The binder covered a largely helical face of a pentatricopeptide repeat-containing protein from Pentapetalae. Nonpolar side chains ran across this surface, with charged and polar ones around its edges.

Target sequence: MVGLISACAQLGASKYANWVRDIAEISGFGPTENVLVGSALIDTYSKCGSLDNAFKVFQGVKERNVFSYSSMILGFAMHGRASAAIELFHEMLTTEIRPNKVTFIGVLTACSHAGIVD

The starting design was a 73-residue minibinder: SRRAREKRRFARRAAELIRLAGDYLLEQDENAEGIIPRRLRIGGVTFTIRTGSERAARFLERIARRSDRRLRQ

Backbone model:
């Protein structure tokens, strides 16, 4: 399931991402209850759909991990939403979830208004 | 003014994350032989980063300069 969602991000097809999300939820692997599916959808929507859909998924999951935060932060950064990315990073710091390399890439990208290295 | 307060908040938050990024890079640097402090500025906010290499220091300094430029826009 997660691999299929990632392939959709690669293809840039938001309609396909919506279909995969629906199938995942019907199958019991939905983003609300599965943090890995949630983070994959956030990444997919950021790349091939809309940032609003990515943020809606982020807000709707029951449990977040470092990948959830990092994907959303990078999504904000790559869409020119530097302040939102930086604010979400600081929200992450109020949790037990520790930033990793991907998190810092995302937030530093936002600061540079970037010229991202990816 | 409201705009000035927003710019100051951005400067403080950007400075904090860049300082934390420096701490992170230092913790990951197995070859660090010393701590190289460097003073940086974003808008009216001056802060110090700690790095284990000149490469890391130049990288974070570049990001601080871009953040400062963003405030001028």

Its first helix lay along the target's Ile86, Phe89, Phe104, Val107, Leu108 and Cys111, reaching the target's Glu87 and His90 at one end and Lys101 at the other. Its second helix met the target around Leu108, Cys111 and Ser112.

All structures and binding effects described here came from computational prediction, and none was measured. Each step applied one or more mutations to the best binder so far, called the parent.

## Step 1: Ala14, Ala21 and Arg66

The binder with Ala14 to Glu, Ala21 to Leu and Arg66 to Lys was predicted to underperform the parent by a wide margin. It could not be placed reliably on the target.

In the parent's first helix, Ala14 grazed the target's Cys111, and Ala21 rested against the target's Phe104 and Leu108. Arg66, in the second helix, lay on the target's Ser112. Glutamate may have brought a charge into nonpolar surroundings, or leucine may have crowded a space suited to alanine, but no single mutation could be blamed. The starting design remained the parent.

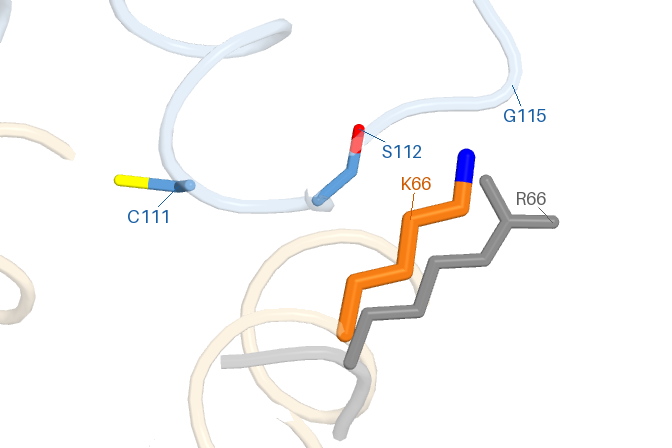
Arg66 to Lys, with the variant laid onto the parent's pose, showing the old side chain in gray, the new one in orange and the target's Cys111, Ser112 and Gly115 in blue. Only one of the repeated predictions is pictured each time, with dashes for its possible hydrogen bonds; the text goes by what most predictions agree on, which may be fewer bonds.

## Step 2: Leu17, Tyr24 and Ser67

As a result of Leu17 to Ala, Tyr24 to Trp and Ser67 to Ile, predicted affinity rose.

Leu17, in the first helix, had touched the target's Ile86, Phe89, Val107 and Cys111, whereas alanine reached only Phe89. Trp24 kept the tyrosine's packing against the target's Lys101 and Phe104 but lacked its hydrogen bond to the Lys101 backbone. In the second helix, Ile67 replaced a hydrogen bond to the backbone of the target's Cys111 with nonpolar contact.

Elsewhere, the binder's Phe10 and Ile63 gained contact with the target's Ser83 and Cys111, respectively, and its Leu60 took over from Phe59 against the target's Leu108. Better overall packing may have outweighed the lost hydrogen bonds, although the separate contributions were unresolved. All three mutations were carried forward.

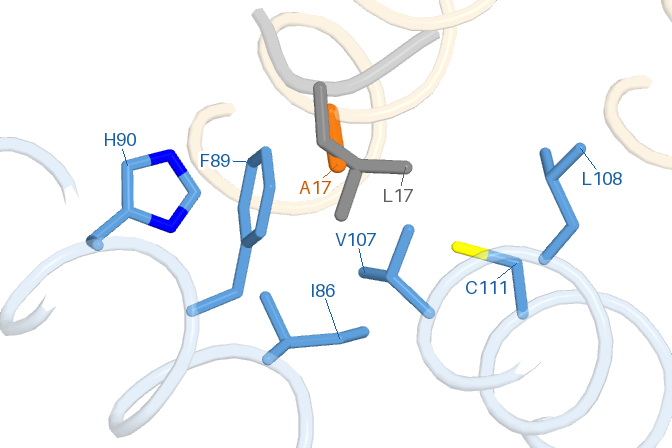
Leu17 to Ala, with the target's Ile86, Phe89, His90, Val107, Leu108 and Cys111.

## Step 3: Ala14

With Ala14 to Leu in place, the binder outperformed the parent in the prediction.

Alanine had only brushed the target's Ile86 and Cys111. Leucine extended from the first helix to pack against both, and against the target's Ala114, probably filling nonpolar space that a methyl group had left open. The binder's Arg70 also gained a hydrogen bond to the backbone of the target's Ser112 and contact with Ile116, while several other second-helix contacts fell away. Leu14 was kept.

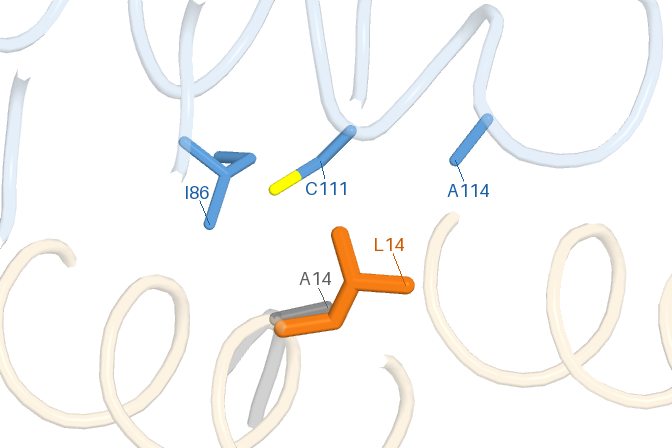
Ala14 to Leu, with the target's Ile86, Cys111 and Ala114.

## Step 4: Ile36

For Ile36 to Leu, the prediction was improved binding relative to the parent.

Neither side chain at this loop position touched the target consistently, so direct contact did not explain the gain. The binder shifted, however, bringing its Phe10 onto the target's Ala82, its Ala17 onto Val107 and its Leu40 onto Leu108. In exchange, the binder's Leu14 left the target's Ala114, and its Ile63 and Ile67 left the target's Cys111. Moving the side-chain branch may have altered the loop and thereby the seating of the whole binder. This variant became the parent.

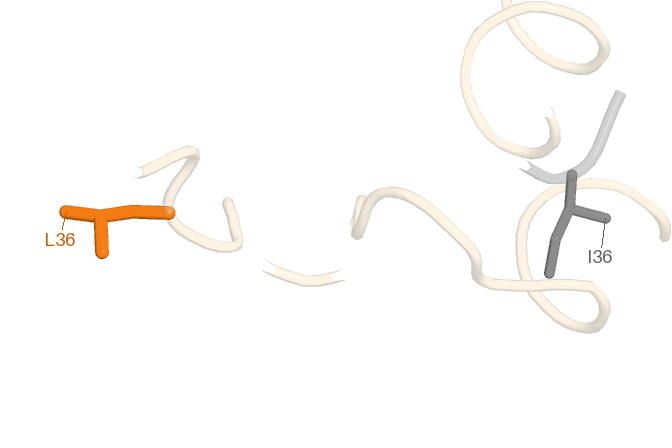
Ile36 to Leu, with the old binder laid onto the new pose and no target residue near enough to be drawn.

## Step 5: Arg38

The Arg38 to Leu variant behaved in the model as a severely compromised binder, with no dependable position on the target.

Arg38 lay in a loop and made only glancing contact with the target's Leu74, Met78 and Ile105. Those neighbors might have seemed suited to leucine, and such light contacts did not account for so large a loss. The arginine's length or charge may have mattered to the loop's shape. The mutation was discarded.

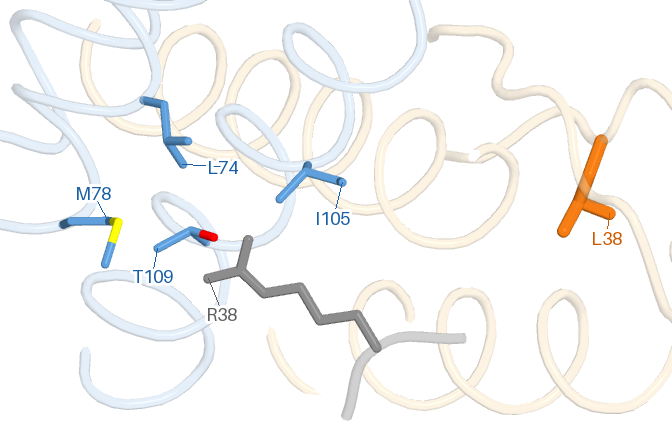
Arg38 to Leu, with the variant laid onto the parent's pose beside the target's Leu74, Met78, Ile105 and Thr109.

## Step 6: Arg9

There was reason to expect that Arg9 to Ile made binding neither appreciably stronger nor weaker.

Arg9, early in the first helix, had formed a salt bridge with the target's Glu87. Isoleucine made no lasting contact, and the salt bridge from the binder's Arg13 to the same glutamate also disappeared. These ion pairs apparently contributed little by themselves, as is common where water competes for exposed charges. The parent was retained.

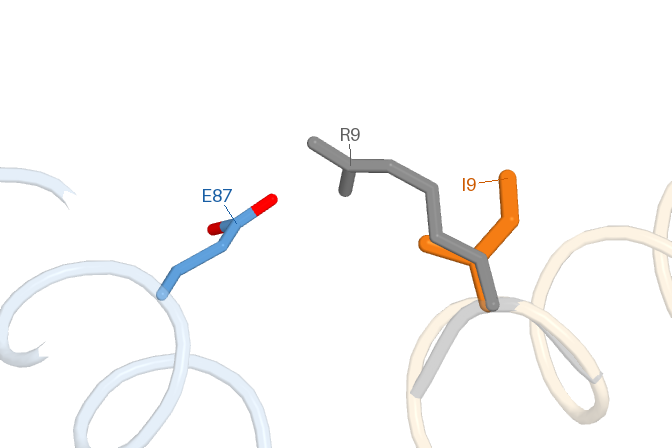
Arg9 to Ile, with the target's Glu87.

## Step 7: Gly34

The binder with Gly34 to Asp roughly matched the parent in predicted binding.

The loop glycine had no regular contact with the target, whereas aspartate formed a salt bridge with the target's Lys101. The cost of stripping water from the charges, or of losing glycine's backbone freedom, may have offset the attraction. Gly34 stayed.

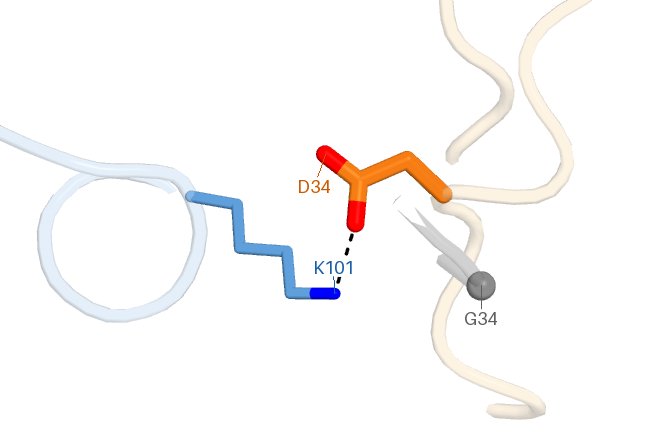
Gly34 to Asp, with the target's Lys101.

## Step 8: Arg13

As a result of Arg13 to Trp, much of the predicted affinity was lost.

From the first helix, Arg13 had lain against the target's Glu87 and His90 while pairing with the Glu87 charge. The tryptophan variant gave no trustworthy complex. A broad, rigid ring was probably a poor substitute for a slender, flexible chain with a charged tip. The parent was unchanged.

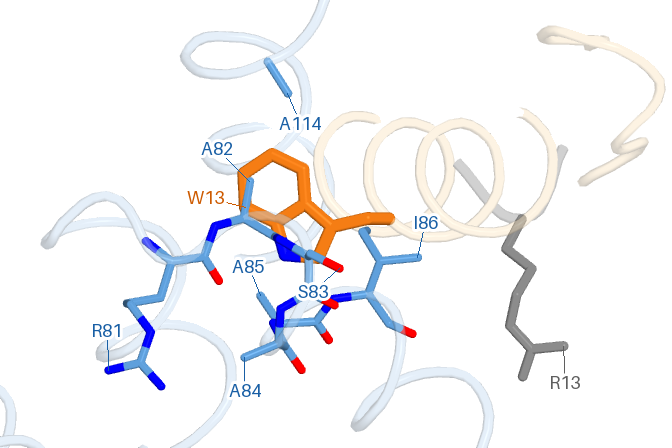
Arg13 to Trp, with the variant laid onto the parent's pose and the target's Arg81 through Ile86 and Ala114 drawn.

## Step 9: Arg13

With Arg13 to Tyr in place, the binder was predicted to fall far short of the parent.

Tyrosine packed against the target's Ile86, Glu87 and His90 but could not form the salt bridge, and the binder moved. It picked up contacts with the target's Ala114, His90 and Cys111, yet its Ala17 left the target's Val107, its Leu40 left Leu108, and its Arg41 lost a backbone hydrogen bond to the target's Ser112. Since the salt bridge had vanished harmlessly in step 6, arginine's shape and its effect on seating probably mattered beyond that ion pair. Tyrosine was not adopted.

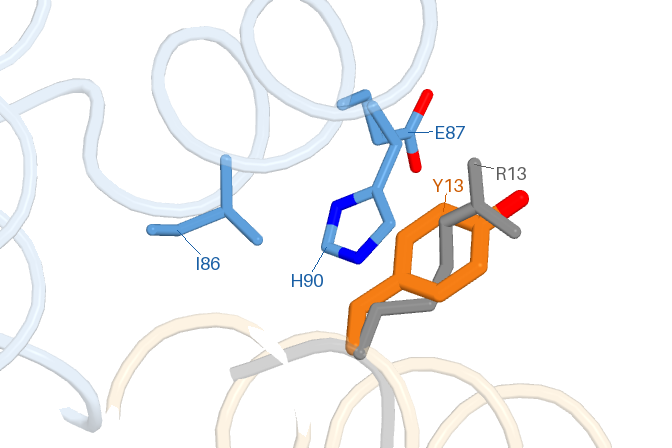
Arg13 to Tyr, with the target's Ile86, Glu87 and His90.

## Step 10: Arg13

For Arg13 to Glu, the prediction was greatly weakened binding relative to the parent.

No credible arrangement of the complex emerged. Glutamate was too short to reproduce arginine's reach along the target's Glu87 and His90, and its negative charge would be expected to repel Glu87. Arg13 was retained.

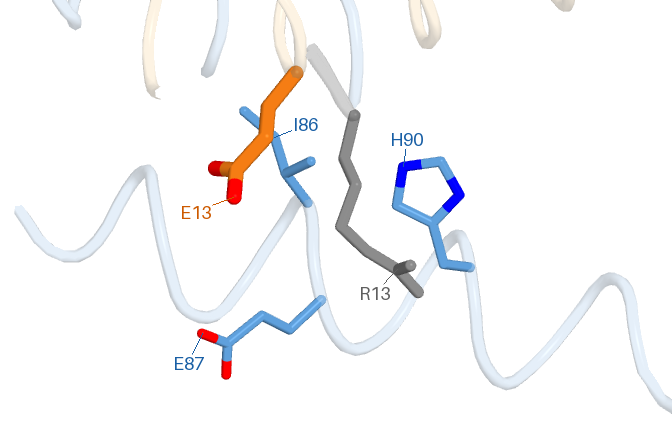
Arg13 to Glu, with the target's Ile86, Glu87 and His90.

## Step 11: Leu60

The Leu60 to Arg variant was modelled as a much poorer binder than the parent.

Leu60, in the second helix, had packed against the target's Leu108. With arginine there, the binder's placement became uncertain. A charged group probably could not be accommodated in this nonpolar region, whether against the target or within the binder's own fold. The mutation was dropped.

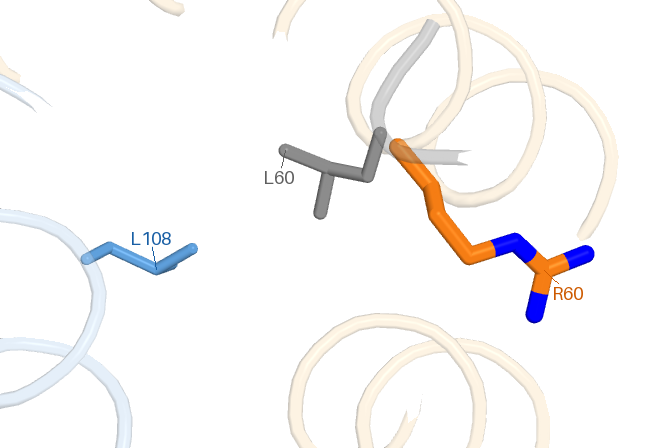
Leu60 to Arg, with the target's Leu108.

## Step 12: Arg38, Arg41 and Leu60

There was reason to expect that Arg38 to Glu, Arg41 to Tyr and Leu60 to Lys together made binding far weaker.

The model found no convincing docked structure. In the parent, Arg38 skimmed the target's Leu74, Met78 and Ile105, the backbone of Arg41 in the first strand hydrogen-bonded to the target's Ser112, and Leu60 met the target's Leu108. Replacing either Arg38 or Leu60 had already been costly, so the result said little about Tyr41. None of the mutations was kept.

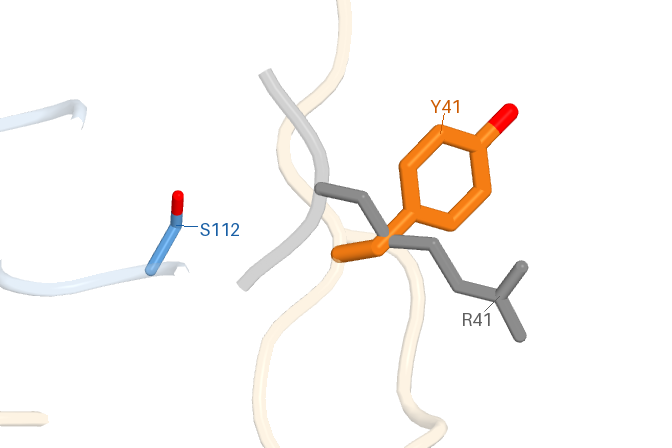
Arg41 to Tyr, with the target's Ser112.

## Step 13: Ile35

The binder with Ile35 to Asp was predicted to outbind the parent.

Both residues at this loop position made only marginal contact with the target's Lys101, and no salt bridge appeared. Instead, the binder's Trp24 gained contact with the target's Asn100, and its Ile49 with the target's Ile105. Aspartate may have suited an exposed loop near a positive charge, letting other residues settle more closely, although its own contacts did not explain the gain. Asp35 was carried forward.

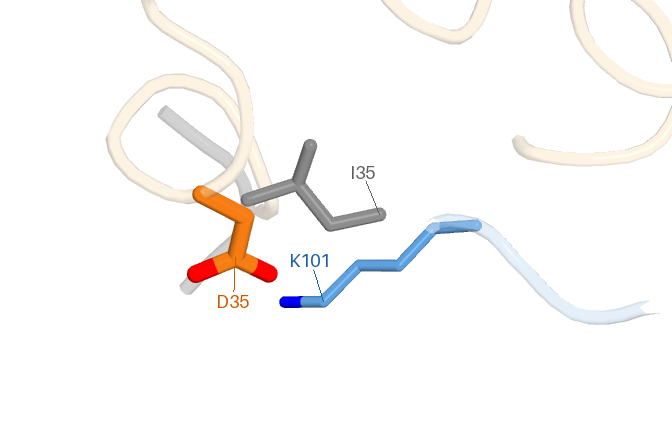
Ile35 to Asp, with the target's Lys101.

## Step 14: Arg70

As a result of Arg70 to Phe, predicted affinity was essentially neither gained nor lost.

Near the end of the second helix, Arg70 had hydrogen-bonded to the backbone of the target's Ile116 and lain against Val117. Phenylalanine merely grazed Ile116. The binder's Arg13 also lost its packing on the target's Glu87, and its Trp24 left the target's Asn100. The contacts at position 70 thus appeared dispensable, but with no advantage from the change, the parent stood.

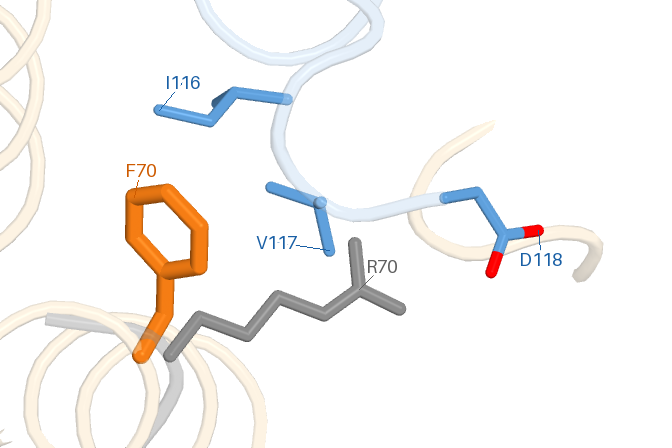
Arg70 to Phe, with the target's Ile116, Val117 and Asp118.

## Step 15: Leu60

With Leu60 to Asn in place, the binder's predicted performance fell far below the parent's.

The complex was no longer well defined. Asparagine was uncharged and close to leucine in size, but its polar amide was a poor partner for the target's Leu108, and it tends to destabilize helices. Taken with step 11, this suggested a need for nonpolar packing here, beyond simply avoiding charge. Leu60 remained.

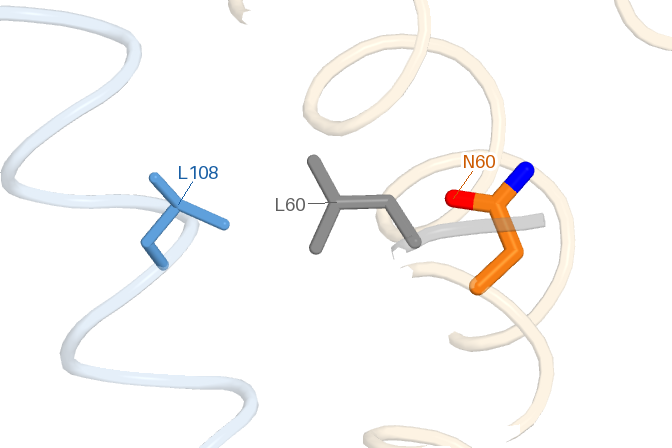
Leu60 to Asn, with the target's Leu108.

## Step 16: Arg13

For Arg13 to Thr, the prediction was a steep decline in binding relative to the parent.

By this point, Arg13 made a hydrogen bond involving the backbone with the target's His90, besides its packing and its salt bridge to the target's Glu87. The short, branched threonine gave no reliable binding geometry. With aromatic, acidic and small polar replacements all faring badly, arginine's combination of reach, flexibility and charge seemed the likeliest requirement. It was kept again.

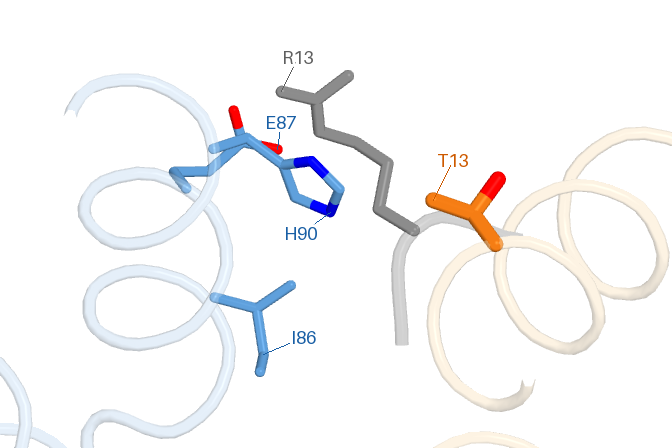
Arg13 to Thr, with the variant laid onto the parent's pose beside the target's Ile86, Glu87 and His90.

## Step 17: Leu14

The Leu14 to Ile variant behaved in the prediction as a far weaker binder than the parent.

Isoleucine still packed against the target's Ile86 and Cys111 and also reached Ile116, while the binder's Glu16 gained a hydrogen bond to the target's His90. However, the binder's Phe10 left the target's Ala82, its Ala17 left Val107, and its Arg13 lost the hydrogen bond to His90. Branching next to the backbone may have disturbed the fit of the first helix in a way that alanine and leucine did not. Leu14 was retained.

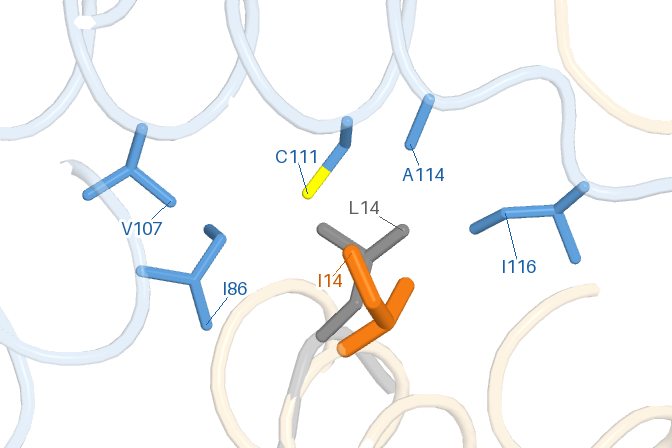
Leu14 to Ile, with the target's Ile86, Val107, Cys111, Ala114 and Ile116.

## The final design

The best design was the one made in step 13: SRRAREKRRFARRLAEAIRLAGDWLLEQDENAEGDLPRRLRIGGVTFTIRTGSERAARFLERIARRIDRRLRQ

It carried Ala14 to Leu, Leu17 to Ala, Tyr24 to Trp, Ile35 to Asp, Ile36 to Leu and Ser67 to Ile. Its interface was modelled with confidence, and its predicted binding was far better than that of the starting design.

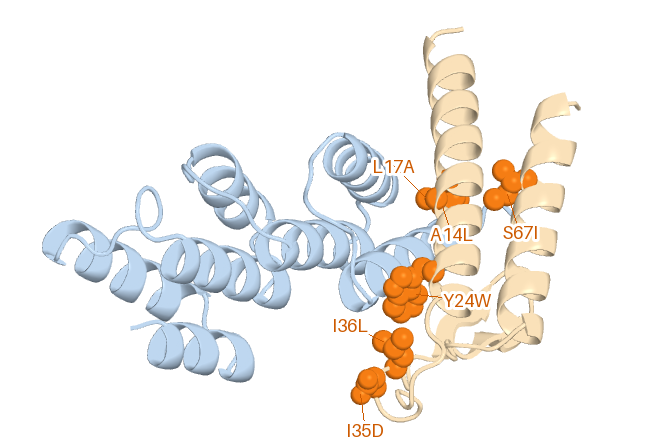
The whole final complex, with the target in pale blue, the binder in pale orange and side chains that differ from the start as orange spheres.

## What the target wanted

The predictions favored a first helix fitted closely to the target's nonpolar face. The binder's Phe10 and Leu14 covered the region around the target's Ile86, Ala17 and Leu20 met the target's Phe89, and Ala21 and Trp24 met its Phe104. Leucine was preferred to both alanine and isoleucine at position 14. Ala17, Trp24 and the second helix's Ile67 were supported only as a group.

The clearest preferences were for arginine at binder position 13, beside the target's Glu87 and His90, and for nonpolar leucine at position 60, against the target's Leu108. The binder's loop favored Asp35, Leu36 and Arg38, probably in part through indirect effects, and in the final model Leu36 and Arg38 both rested on the target's Ile105.

The predictions argued against aromatic, acidic or short side chains at binder position 13, branching next to the backbone at 14, leucine at 38, and charged or polar groups at 60. Gaining or losing peripheral polar contacts at positions 9, 34 and 70 made little predicted difference, which suggested that a well-seated nonpolar interface mattered more than additional bonds around its edge.